Side-chain substitutions in a nanobody modelled against a MerR family regulator

Target, a MerR family transcriptional regulator from Desulfovibrionaceae (possibly a single domain): MEPKTYKIGEAARLAGVKPFVLRFWESEFPQLTPTRTPNGQRLYTDDHVRLIARIKTLLHEEGLTIDGARRRLDEQAADTGLLRHIHAELTAIRDILDRPPRDPDPLRPSAKGPLP

Starting nanobody: QVQLVETGGGLVQAGGSLRLSCAASGRPLSRYDIAWFRQAPGTEREFVALIWTTGRADYADSVKGRFVISRDNDKNMAYLQMNSLKSEDTAIYYCGAFDMDDFSDHDDPLGVDYWGQGTQVTVSS

Backbone model:
Amino acid sequence: MEPKTYKIGEAARLAGVKPFVLRFWESEFPQLTPTRTPNGQRLYTDDHVRLIARIKTLLHEEGLTIDGARRRLDEQAADTGLLRHIHAELTAIRDILDRPPRDPDPLRPSAKGPLP
Amino acid sequence: QVQLVETGGGLVQAGGSLRLSCAASGRPLSRYDIAWFRQAPGTEREFVALIWTTGRADYADSVKGRFVISRDNDKNMAYLQMNSLKSEDTAIYYCGAFDMDDFSDHDDPLGVDYWGQGTQVTVSS
């Protein structure tokens, strides 16, 4: 299934902002970089629309500066990445500890899976 | 529904200051985000400053530290205080309003719902 994309007008409408605001936020929030058609038109994804709505909340409802909102988004991304990394490390440790003693049975598949 | 009129433009020497006003009528300005744009001959309209309904302000890099946007909702006015003016600031300055309760399609390439007529600012050397 192809992901839904939106031109700037529709993305802005869905996120509850005006198209100029999106163009302005592109320069302030690197995460908001749209893809471009061959003709140079901006295409936004559902993830971008959700991010636009999140930025609106940070600026309007929480009253952050643009710098503050950028830092909040970077912190959330870093926290999510750290948690994913910790989970991967703990899973790998658990898999090592749960691995049976060396098994001479050659027909048994390896208990090790690909690591993340 | 809202009409915007800019005043305060004029001729000023480089290094000088000028204050632009944007008067709104027809509806309370408090319901709109307000922006100033400018256009020099042969160019597209360029963002200058934005003041949100919350009172936060954001600026283009070219004017940051020199210009101050503000609003007075009780007087139905928005302002652009322009300091340390340069010849590059010479342009027609426009006030624009964004109606955050109305996302109807329209033909404006910047998505501005209401424009003023503009006021000329000329900065001489």

The site comprised the target's helical residues G9, R13, P19, F20, V21, R23, F24, W25, E28, K56, L59, H60 and I66, together with loop residues G16, V17 and K18. Numbering ran sequentially along each chain and followed no antibody scheme. All structures and binding changes were computed, and none was checked by experiment. Each variant was built from and compared with the best design so far, termed the reference. Initially this was the starting nanobody, which had no reliable modelled placement on the target.

The substitution D99->E in CDR3 was predicted to strengthen binding. The complex became well defined, with a backbone hydrogen bond linking E99 to target K18. Glutamate keeps the negative charge and adds reach, but a backbone bond requires neither, so the contact did not readily explain the gain. This variant became the reference.

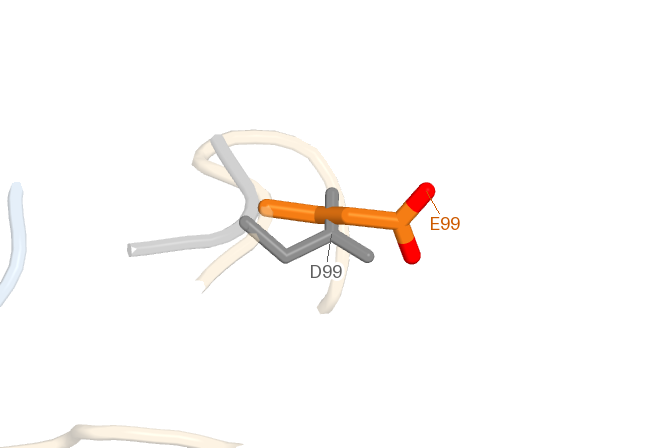
D99->E, with no target residue near enough to draw; close-ups show the old side chain in gray, the new in orange and target residues in blue. These views use one predicted model apiece and draw its polar contacts as dashes; the description keeps to bonds found in a majority of the models.

With G111->E, also in CDR3, computed binding went up. The glutamate kept the glycine's backbone hydrogen bond to target K18 and also lay against K18 and P19. Elsewhere, binder F103 reached target A12, and binder S104 formed a backbone hydrogen bond with target R13. Adding a side chain probably filled unused space, and an acid suited this basic surface. E111 was carried forward.

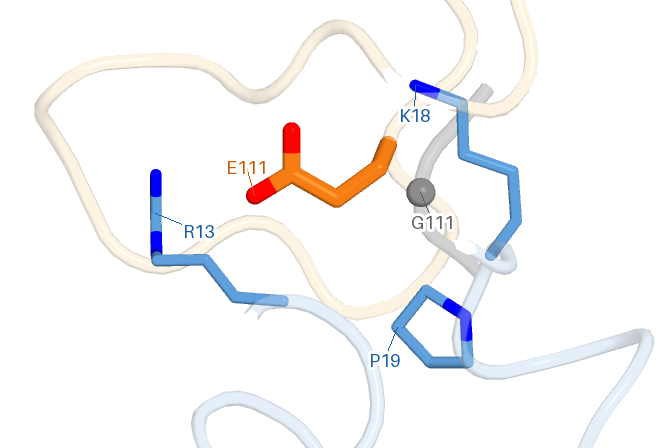
G111->E beside target R13, K18 and P19.

Predicted affinity was much lower for F103->M in CDR3. The phenylalanine had rested across target A12, R13 and G16 to K18, whereas methionine only grazed R13, G16 and V17. Binder M100 also lost target V21. In this setting, a flexible chain apparently could not replace the broad, flat ring, and F103 was retained.

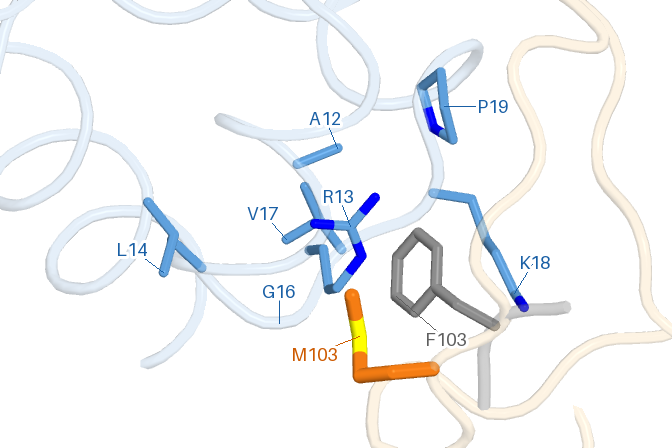
F103->M with target A12, R13, L14 and G16 to P19.

In CDR2, R56->V was expected to reduce affinity. Arginine had lain along target L59 and hydrogen-bonded to the L64 backbone; the short, nonpolar valine merely brushed G63 and L64. Binder D113 gained a salt bridge with target K18, but the bond between binder S104 and target R13 disappeared. The loss of reach and hydrogen bonding may have accounted for the decline, and the reference stood.

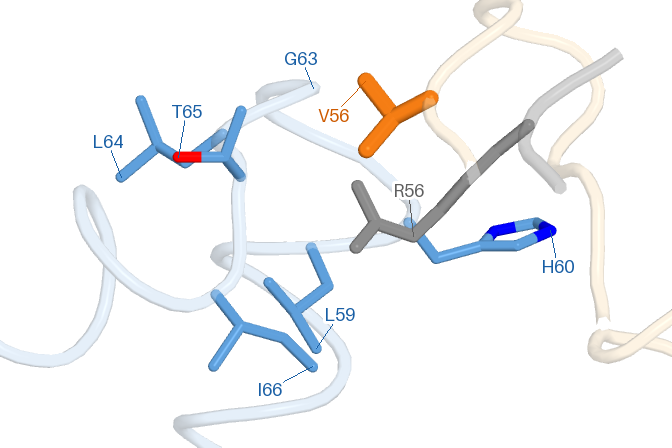
R56->V near target L59, H60 and G63 to I66.

T53->K in CDR2 left computed binding essentially unchanged. Neither side chain engaged the target consistently, although other contacts shifted. Binder V112 met target F20 and D113 paired with K18, while binder W52, R56 and M100 lost their packing against target W25, L59 and K18, respectively. These changes may have offset one another. The variant was not adopted.

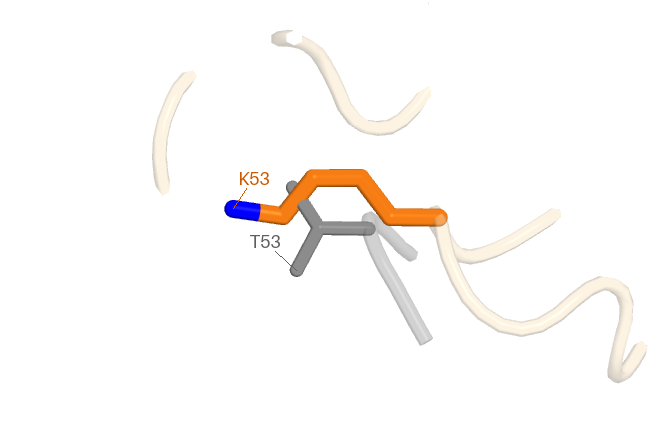
T53->K, with no target residue close enough to be shown.

The CDR2 combination R56->Y, D58->V and Y59->G was predicted to weaken binding greatly. No dependable complex emerged, and the variant was discarded. In the reference, R56 had engaged target L59 and L64, D58 had rested against F24, and Y59 had skimmed the same ring. Two charges were removed and a flexible glycine introduced, but their separate effects could not be distinguished.

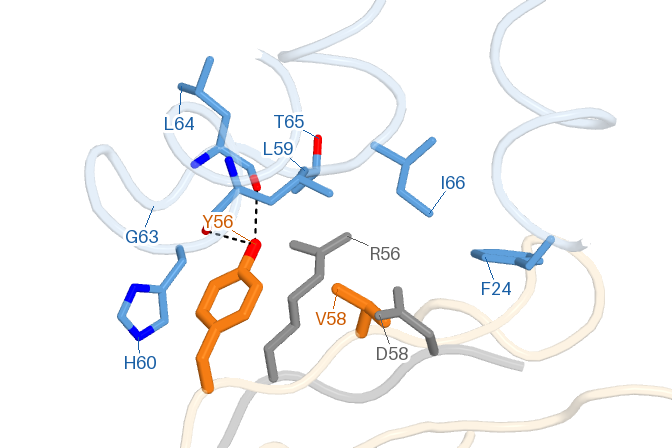
R56->Y and D58->V with target F24, L59, H60 and G63 to I66.

Computed binding fell sharply when R56->T in CDR2 was combined with E99->S and M100->D in CDR3. The nanobody's placement became uncertain. Besides altering the residues that hydrogen-bonded to target L64 and K18, this variant put a carboxylate where M100 had nestled against V17, K18 and V21. Burying charge beside valines is generally costly, though no single substitution could be held responsible. None was kept.

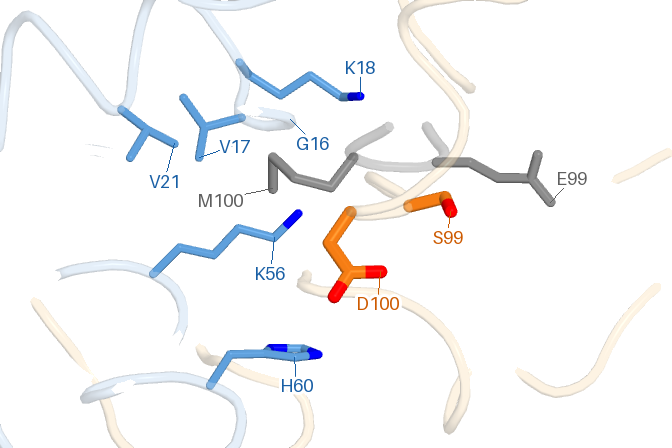
M100->D and E99->S with target G16, V17, K18, V21, K56 and H60.

For T54->S in CDR2, predicted affinity was about the same. Both residues made only glancing contact with target H60. Serine keeps the hydroxyl and drops a methyl group, which seemed to contribute little at this edge of the interface. The reference kept T54.

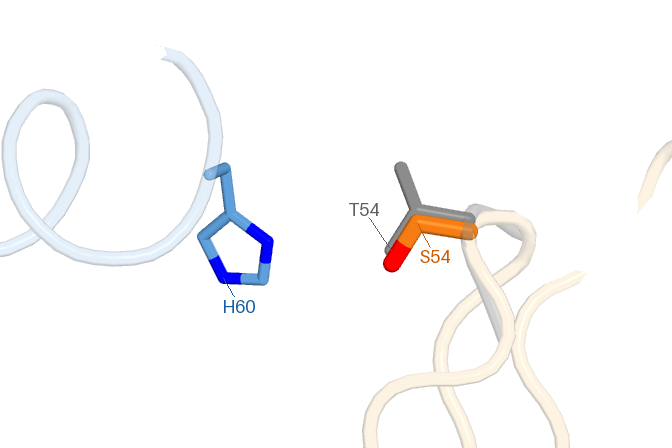
T54->S next to target H60.

F103->W in CDR3 was expected to reduce affinity substantially. Tryptophan lay against target R13 and G16 but gave up phenylalanine's contacts with A12, V17 and K18. Binder L50 gained target F20 and D113 paired with K18. However, the salt bridge from binder K64 to target E28 was lost, as were the S104 bond to R13 and the packing of E111 against K18. The larger ring probably fitted poorly and shifted the nanobody, so aromatic character alone seemed insufficient. The variant was set aside.

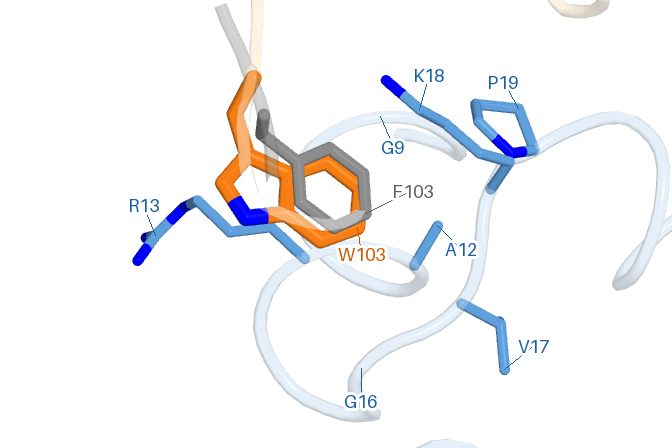
F103->W with target G9, A12, R13 and G16 to P19.

Together, Y59->N in CDR2 and P109->V and V112->T in CDR3 gave far lower predicted affinity. The complex could no longer be modelled reliably. The original residues had made only marginal contact, Y59 with target F24, P109 with P19 and F20, and V112 with F20. Such light contacts hardly explained the decline; one possibility was that these residues helped shape the binder's loops. The reference was unchanged.

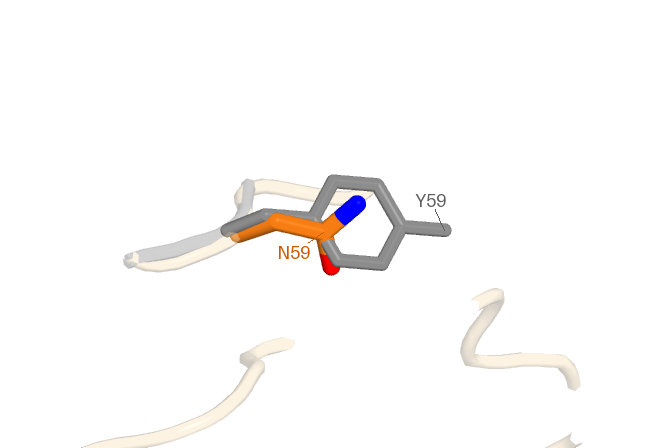
Y59->N, with the variant overlaid on the earlier design's pose and no target residue within drawing range.

With F103->D in CDR3, computed binding went down steeply. No convincing placement was found, and F103 stayed. Although target R13 and K18 might have seemed to invite an acid, the phenylalanine had also covered A12, G16 and V17. A short, charged group was probably a poor replacement for that nonpolar surface.

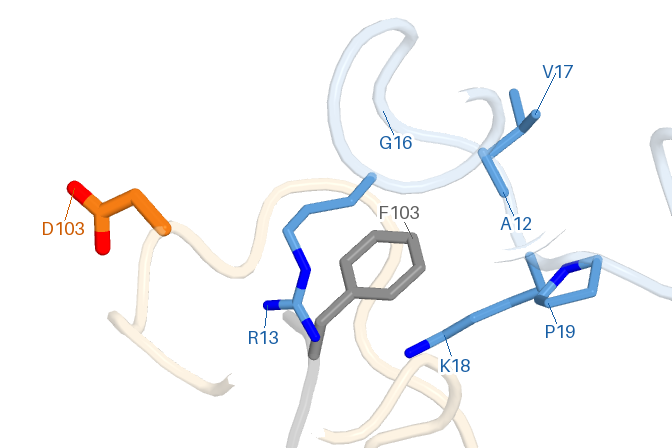
F103->D, with the variant overlaid on the earlier design's pose, beside target A12, R13 and G16 to P19.

Combining T53->K in CDR2 with E99->D and F103->M in CDR3 was predicted to strengthen binding. K53, like the threonine before it, had no persistent target contact, and the return to D99 removed the backbone bond to target K18. M103 settled against G16, V17 and K18, a smaller footprint than phenylalanine's. Binder L50, M100 and P109 gained target F20, K56 and G9, respectively, while W52 left W25 and R56 released both L59 and L64.

This variant became the reference, although none of its substitutions could be credited individually. F103->M alone had been strongly unfavorable, T53->K had been neutral, and E99->D reversed an earlier gain. Their joint effect suggested a resettled interface, in which the value of each side chain depended on the others.

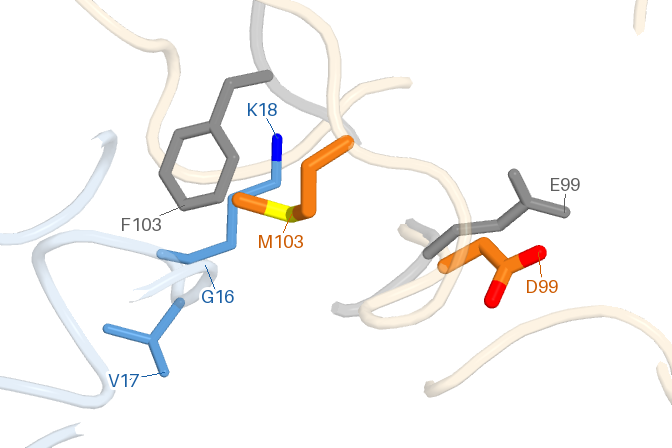
F103->M and E99->D with target G16, V17 and K18, the old binder overlaid on the new pose.

A35->L in CDR1 was predicted to weaken binding severely. Alanine had sat directly against target F20, and with leucine no well-defined complex formed. Because other binder side chains already surrounded that ring, the extra bulk probably took up space it needed. A35 was retained.

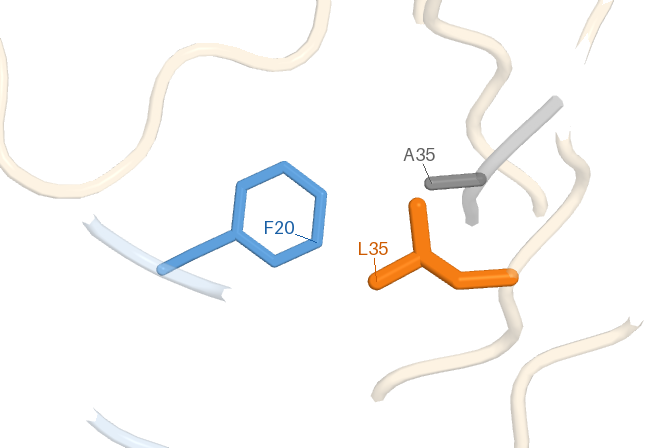
A35->L beside target F20.

Predicted affinity was also much lower after W52->L in CDR2. Tryptophan had pressed against target V21, whereas the leucine variant had no trustworthy placement and was dropped. Since leucine is also hydrophobic, the position seemed to depend on the size or flat shape of the indole ring.

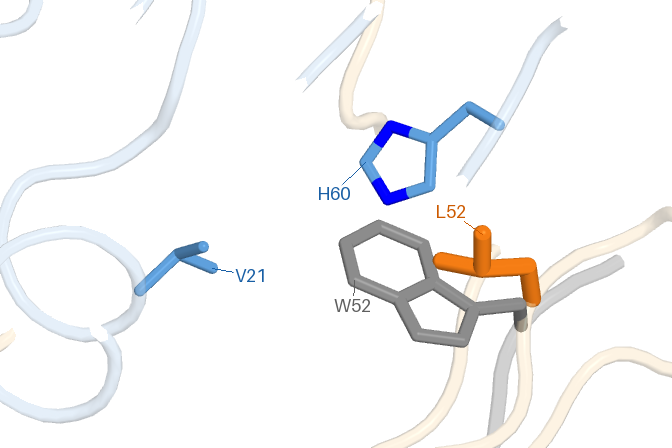
W52->L with target V21 and H60.

For M100->Y in CDR3, computed binding dropped markedly. Methionine had spanned target V17, W25 and K56; tyrosine kept V17 and added G16, but lost W25 and K56. Its rigid ring probably could not follow the path of the flexible methionine into this recess. The reference kept M100.

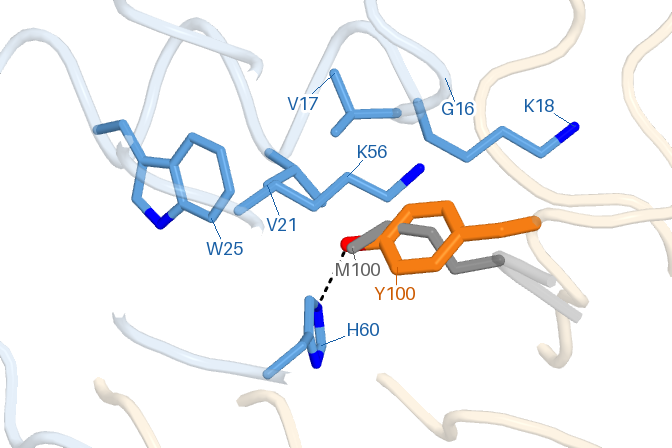
M100->Y with target G16, V17, K18, V21, W25, K56 and H60.

The best design overall carried T53->K, F103->M and G111->E, with position 99 back at its original aspartate. Its modelled interface was well defined, and its predicted affinity was far higher than that of the starting nanobody.

Final nanobody: QVQLVETGGGLVQAGGSLRLSCAASGRPLSRYDIAWFRQAPGTEREFVALIWKTGRADYADSVKGRFVISRDNDKNMAYLQMNSLKSEDTAIYYCGAFDMDDMSDHDDPLEVDYWGQGTQVTVSS

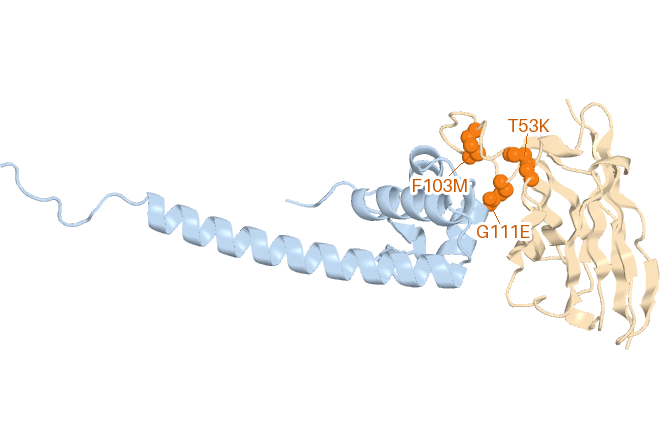
The whole final complex, with the target in pale blue, the binder in pale orange and side chains differing from the start as orange spheres.

Overall, the predictions favored a close-fitting nonpolar center. Target F20 was enclosed by binder A35, L50, F98 and framework F37 and F47, with a small residue preferred at 35. F47 and D58 met target F24. The broad ring of W52 suited target V21, and the flexible M100 suited V17, W25 and K56. Against target G16 to K18, position 103 favored a medium-sized hydrophobic side chain: phenylalanine, or methionine when accompanied by K53 and D99.

Around this center, the favored design complemented the target's charges. Binder D105 paired with target R13, D113 with K18, and K64 with E28, although binder D61 remained close to the like charge of E28. E111, the one lasting substitution that improved computed binding on its own, ultimately formed a salt bridge with target R23, lay against F20 and hydrogen-bonded to its backbone.

The predictions argued against leucine at 35 or 52, tyrosine at 100, tryptophan or aspartate at 103, and valine at 56, at least while R56 reached target L59 and L64. Positions 53 and 54 tolerated the single substitutions tried. The favored binder thus offered carefully sized hydrophobic side chains to the target's nonpolar patch and acidic ones to its basic rim.